Designing a minibinder against ribosomal protein uL24

How does a small helical protein hold on to a surface where a modest nonpolar patch lies among charged side chains and polar groups that water already satisfies? That is the problem posed by this site on large ribosomal subunit protein uL24. Every structure and binding effect described here is computed, not measured.

The target sequence: MAKIKKGDQVIVIAGKEKGKQGTVLSVSEDRVKVEGLNLVKKHQKPNRVTGAEGGIVTQEASLHISNVAVFNATTQKADRVGYQVDENGAKTRVYKSNGESVAVAK

The starting binder: GPYDYTYDELHEIAYKLFKKAKTAEEFVDNMYYYFKARGISLDYFFEVGYPILYNEVDDDDEFEKLKEKLKKYVKENQ

The binder's first helix sets Tyr7, His11 and Tyr15 against the target's Gly15, Asp30, His64, Ser66 and Asn67. Its third helix covers the nonpolar patch of Ile13, Ala14 and Ala69, while the following loop and fourth helix meet the target's Lys3, Arg80 and Lys96. Each round makes substitutions in the template, meaning the best design so far.

Does the I52V variant retain, exceed or fall short of the template's binding? It is predicted to fall short. Either side chain, on the binder's third helix, only grazes target Ser66, so the contacts do not explain the loss.

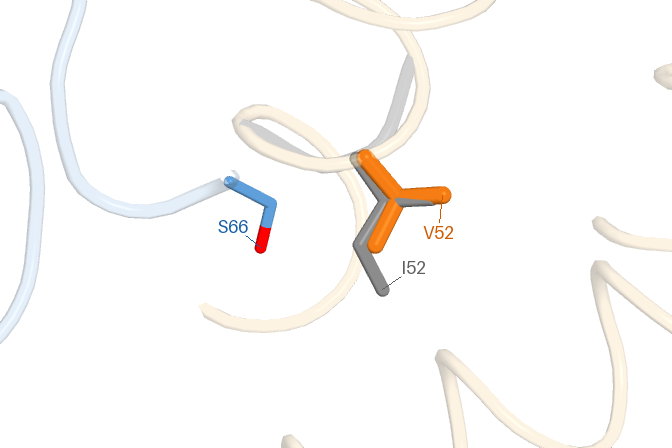
I52V beside target Ser66, with the old side chain gray, the new one orange and target residues blue. Each close-up shows one of several predicted models, with close polar atoms joined by dashes; the text goes by what most predictions agree on, which may be fewer bonds.

Does H11E weaken or strengthen the association? It weakens it, by prediction. Glutamate still rests against target His64, but hydrogen-bonds to Asn67 instead of Ser66, and binder Tyr15 loses its hydrogen bond to target Asp30. Giving up Ser66, or bringing an acid toward Asp30, may be the cost.

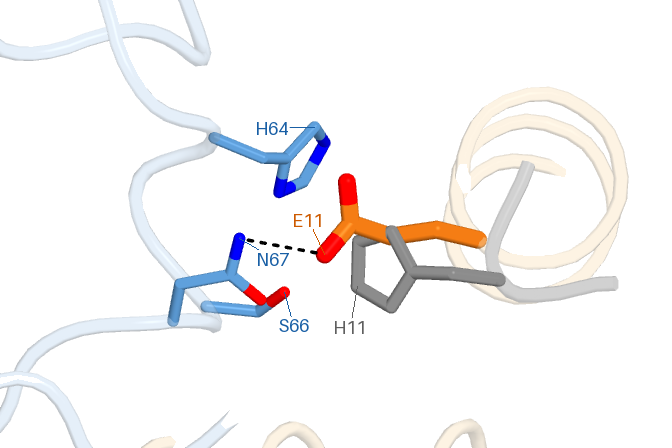
H11E with target His64, Ser66 and Asn67.

Can you tell whether H11K loosens or tightens the grip? It tightens the modelled grip and enters the template. Lysine keeps the contact with target His64 and hydrogen-bonds to both Ser66 and Asn67. Binder Tyr15 again loses its bond to Asp30 but now leans on Ser66. A long, flexible chain spanning His64 and Ser66 seems to suit this spot.

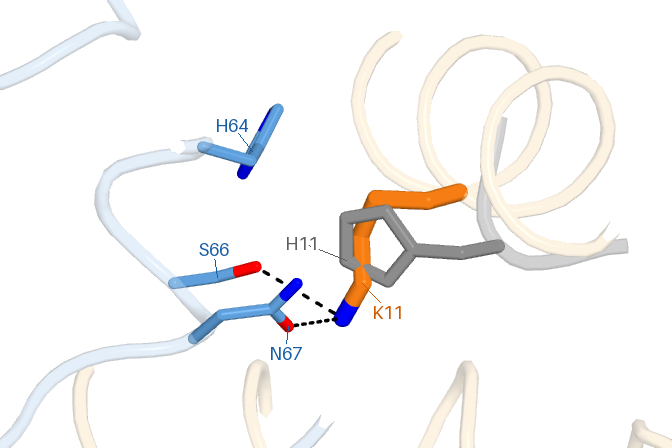
H11K with target His64, Ser66 and Asn67.

Does D60T leave affinity intact? No, predicted affinity drops. Asp60, on the binder's fourth helix, forms salt bridges with target Arg80 and Lys96, whereas neutral threonine only hydrogen-bonds to Arg80. The negative charge probably matters here.

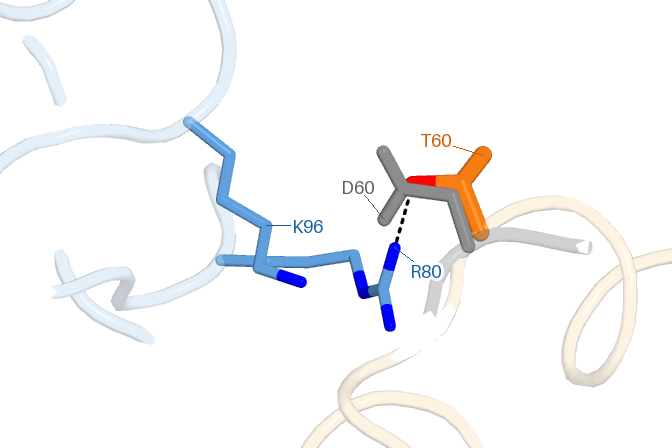
D60T with target Arg80 and Lys96.

Does Y7F with D59H match, beat or trail the template? It trails far behind in predicted binding. Without its hydroxyl, binder residue 7 loses target Asn67 and lies against Ala14 and Gly15. Loop residue 59 only skims target Arg80 and Lys96, before and after. This round cannot divide the blame.

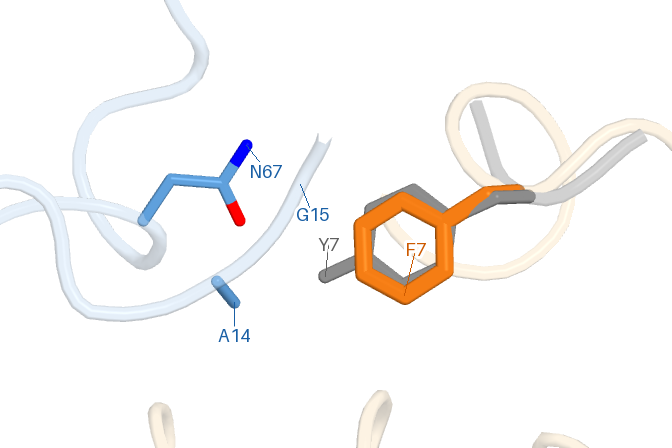
Y7F with target Ala14, Gly15 and Asn67.

Is the association weaker or stronger with K11M? It is computed to be stronger, and Met11 joins the template. Methionine gives up the hydrogen bonds to target Ser66 and Asn67 and nestles against His64 and Ser66. Binder Pro51 gains contact with Ser66 as Tyr15 loses it. Methionine plausibly offers lysine's reach without the cost of stripping water from a charge.

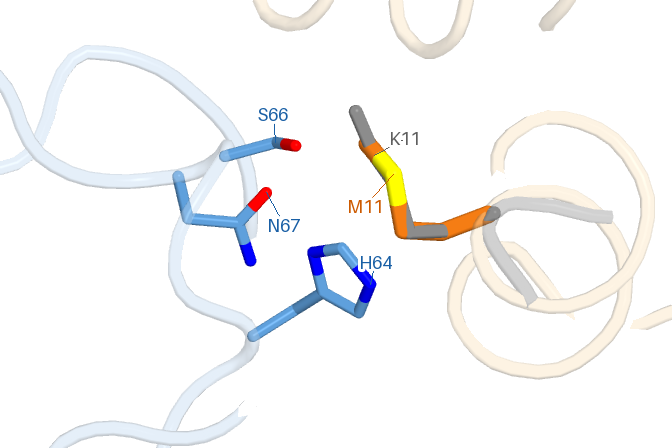
K11M with target His64, Ser66 and Asn67.

Would you say I52A with V57I weakens or strengthens the grip? The pair greatly weakens the predicted grip. Binder residue 52 still brushes target Ser66, and the backbone of 57 still bonds to Arg80. Elsewhere, however, binder Tyr7 loses its bond to Asn67, Met11 leaves His64, and Pro51 leaves Ile13. This suggests a shift in how the binder sits, which either substitution could cause.

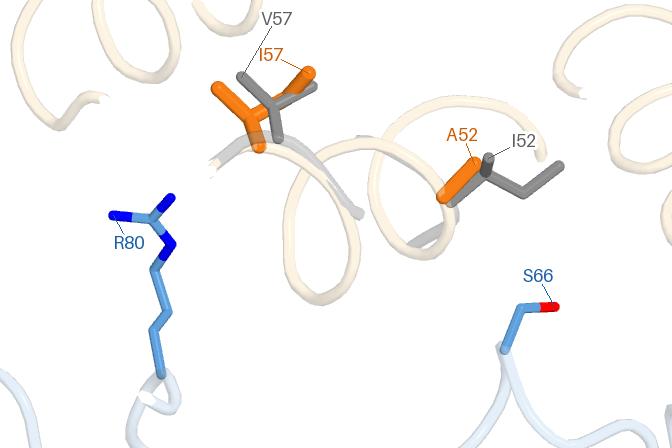
I52A and V57I with target Ser66 and Arg80.

Does affinity survive Y54S with F63W? No, predicted affinity drops steeply. Binder Tyr54 lies across target Ile13, Ala69, Asp79 and Arg80 and hydrogen-bonds to the Asp79 backbone. Serine keeps only its own backbone bond to Arg80, while Trp63 touches Arg80 as phenylalanine does. The missing tyrosine is the likelier cause, though it is not tested alone.

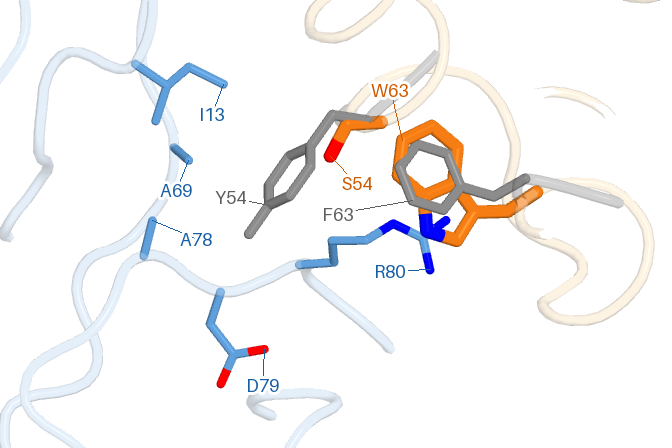
Y54S and F63W with target Ile13, Ala69, Ala78, Asp79 and Arg80.

Does I52R with D58L retain, exceed or fall short of the template's binding? It is predicted to fall far short. In the template, binder Ile52 grazes target Ser66, and Asp58 pairs with Lys3 and bonds through its backbone to Lys96. The variant cannot be placed reliably, so there are no new contacts to interpret.

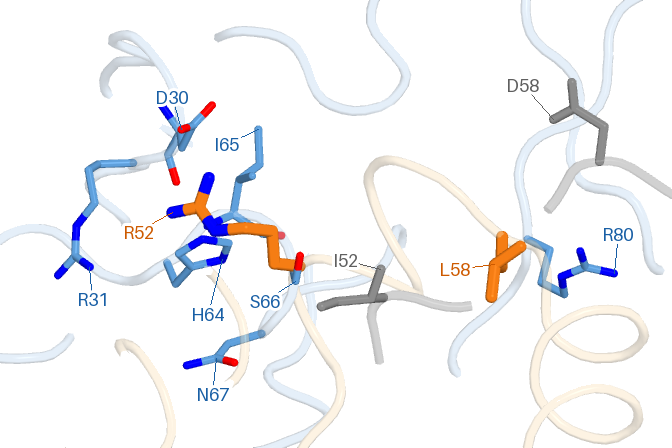
I52R and D58L laid onto the template's pose, near target Asp30, Arg31, His64, Ser66 and Arg80.

Does D58R weaken or strengthen the association? It does neither appreciably in the model, and the template keeps Asp58. Arginine preserves the backbone bond to target Lys96 but replaces the salt bridge to Lys3 with a like charge nearby. Binder Glu56 now pairs with Lys3, which may compensate.

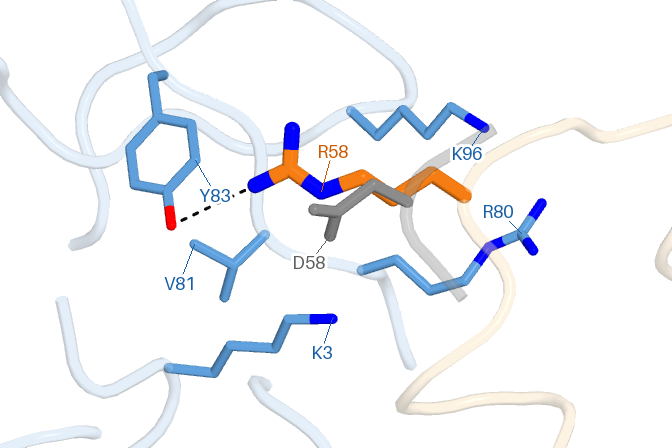
D58R with target Lys3, Arg80 and Lys96.

Can you judge whether Y15T loosens or tightens the grip? It loosens the predicted grip. The binder's tyrosine covers target Asp30 and His64, while threonine reaches only His64, and binder Met11 loses touch with Ser66. A new hydrogen bond to His64 apparently does not repay the lost coverage.

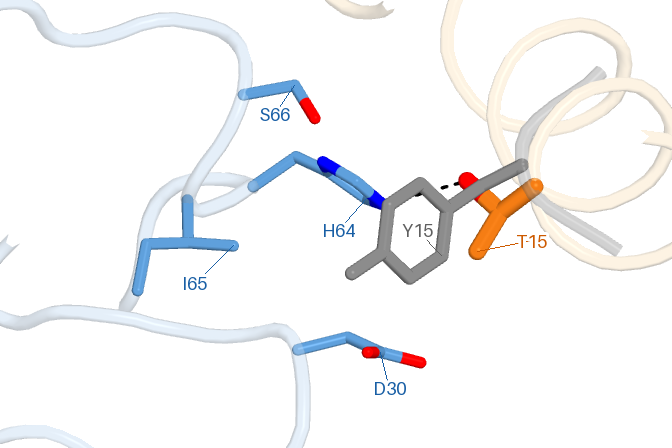
Y15T with target Asp30, His64, Ile65 and Ser66.

Does P51Q leave affinity intact? No, computed affinity falls sharply. Binder Pro51 fits against target Ile13, Ala14 and Ser66, and the glutamine variant has no trustworthy bound arrangement. A longer, polar side chain probably fits poorly on this largely nonpolar patch.

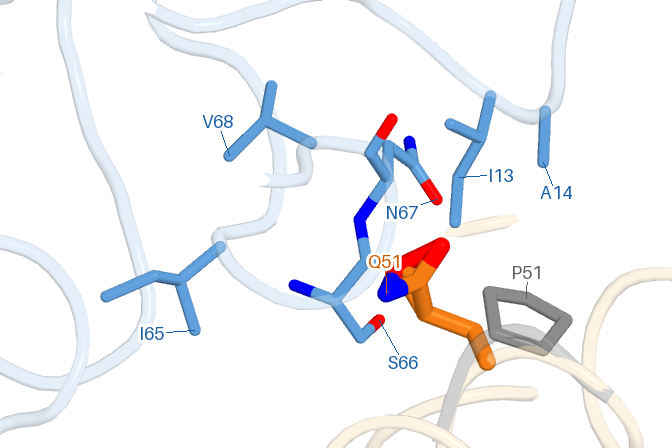
P51Q with target Ile13, Ala14 and Ser66.

Does D59W match, beat or trail the template? Its predicted binding trails by a wide margin. Binder Asp59 has only glancing contact with target Arg80 and Lys96, and tryptophan only with Arg80. That hardly explains the loss; perhaps aspartate helps shape the loop leading into the fourth helix.

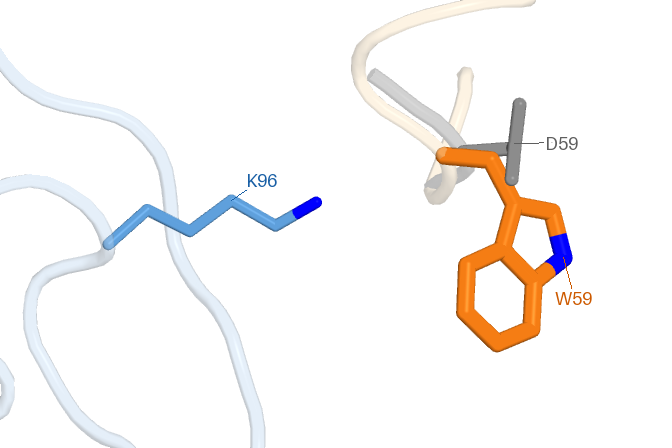
D59W with target Lys96.

Is the association weaker or stronger with Y54E and D58E? It is predicted to be much weaker, with no dependable placement on the target. Binder residue 58 keeps its charge, whereas 54 trades the ring covering target Ile13 and Ala69 for an acid. That trade is the likelier culprit, although the pair cannot prove it.

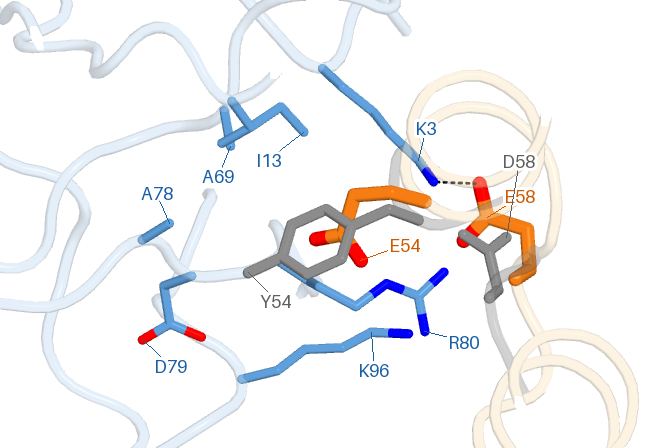
Y54E and D58E with target Lys3, Ile13, Ala69, Arg80 and Lys96.

Would you expect I52T to weaken or strengthen the grip? It greatly weakens the modelled grip. The marginal contact with target Ser66 persists and offers no explanation. Since valine also loses ground, isoleucine's nonpolar bulk may support the binder's own fold.

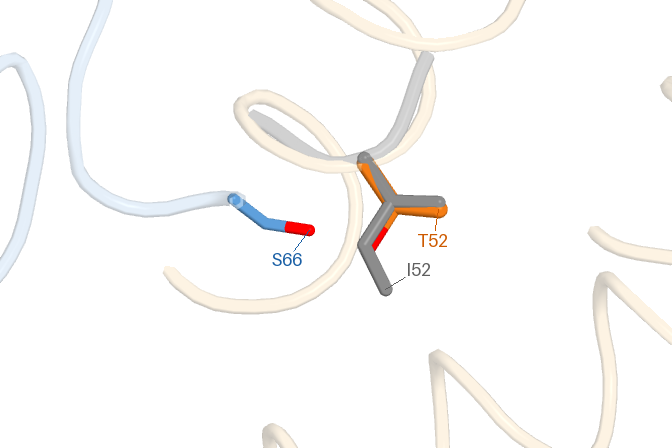
I52T with target Ser66.

Does D58L alone leave affinity intact? Yes, predicted affinity is about the same, and the template stands. Leucine loses the salt bridge to target Lys3 but lies along Arg80 and Lys96, while binder Glu56 and the Asn55 backbone engage Lys3. This points to I52R as the trouble in the earlier pair.

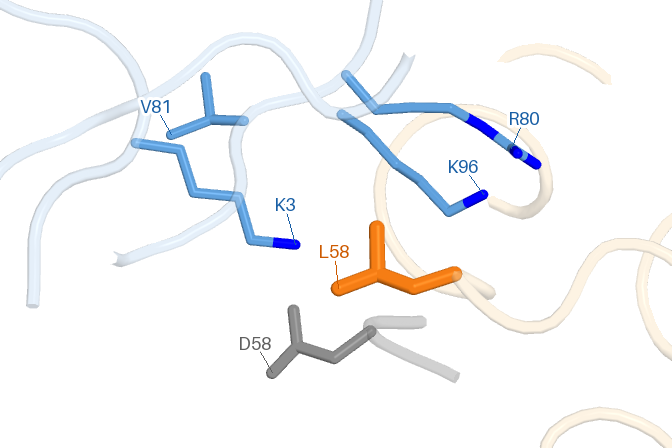
D58L with target Lys3, Arg80, Val81 and Lys96.

Does E12K with Y44D retain, exceed or fall short of the template's binding? It falls short in the prediction. Binder Glu12 forms a salt bridge with target Arg31, whereas lysine finds no lasting partner. Binder residue 44 makes no persistent target contact in either form, but aspartate could unsettle its helix, so either substitution may contribute.

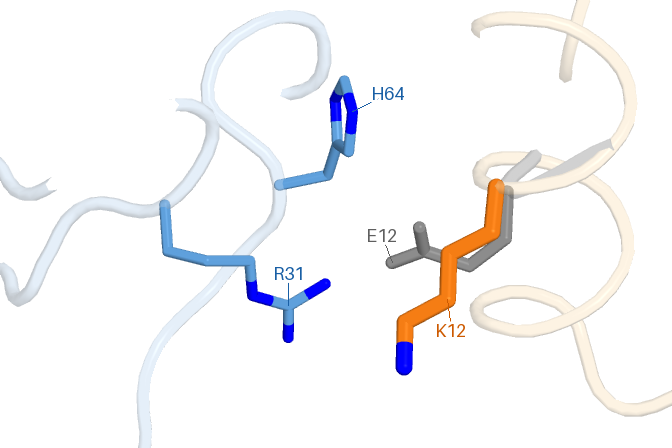
E12K with target Arg31 and His64.

Does Y7F with E12V weaken or strengthen the association? It strengthens the predicted association, and both substitutions enter the template. Binder Phe7 gives up the bond to target Asn67 and rests on Ala14 and Gly15. Val12 only skims Arg31 and His64, but binder Asp8 takes over the salt bridge to Arg31. The gain comes despite binder Pro51 and Asn55 losing contacts with Ser66, and neither substitution can claim it alone. It does suggest that D59H drives the earlier loss alongside Y7F.

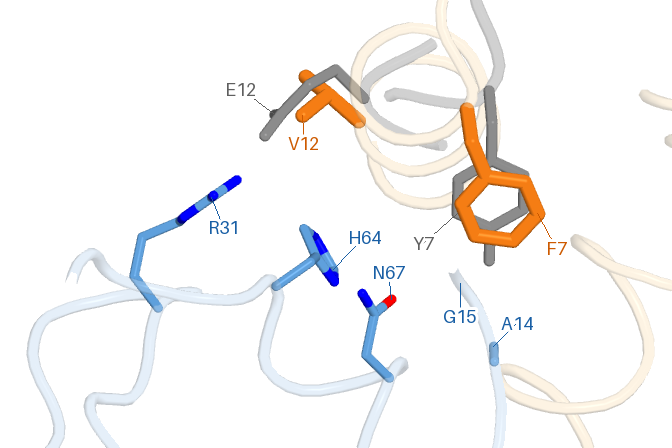
Y7F and E12V with target Ala14, Gly15, Arg31, His64 and Asn67.

The best design carries Y7F, H11M and E12V. It is predicted to bind far better than the starting binder, and its interface is modelled with confidence.

Its sequence: GPYDYTFDELMVIAYKLFKKAKTAEEFVDNMYYYFKARGISLDYFFEVGYPILYNEVDDDDEFEKLKEKLKKYVKENQ

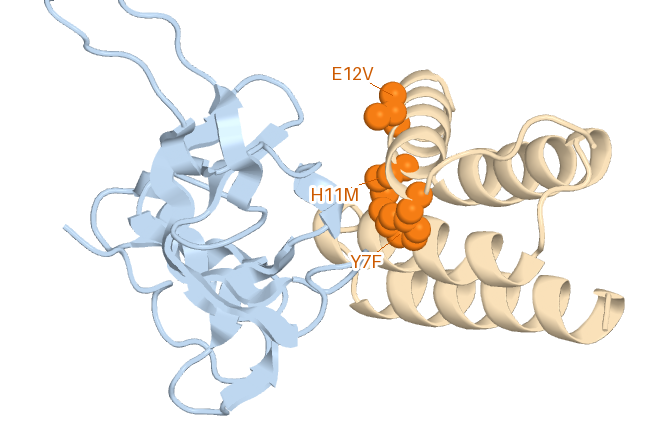
The final complex, with the target pale blue, the binder pale orange and the side chains that differ from the start as orange spheres.

What, then, does this target want? At the centre, the predictions favor compact Pro51 on the target's Ile13 and Ala14, and aromatic Tyr54 across Ile13, Ala69 and Arg80, bonding to the backbone of Ala78 and Asp79. On the binder's first helix, they favor a long, uncharged side chain at 11 against His64 and Ser66, a broad ring at 15 over Asp30 and His64, and nonpolar Phe7 and Val12 taken together. Around the edge, they favor an acid at 60 facing target Arg80 and Lys96, while binder Asp8 and Lys19 pair with Arg31 and Asp30 in the final model.

Binder position 58 tolerates arginine or leucine, apparently because a neighbor can take over its salt bridge. The predictions argue against an acid at 11, glutamine at 51, and removing the rings at 15 or 54. They also favor keeping Ile52 and Asp59, which scarcely meet the target, yet fare worse in every variant that replaces them.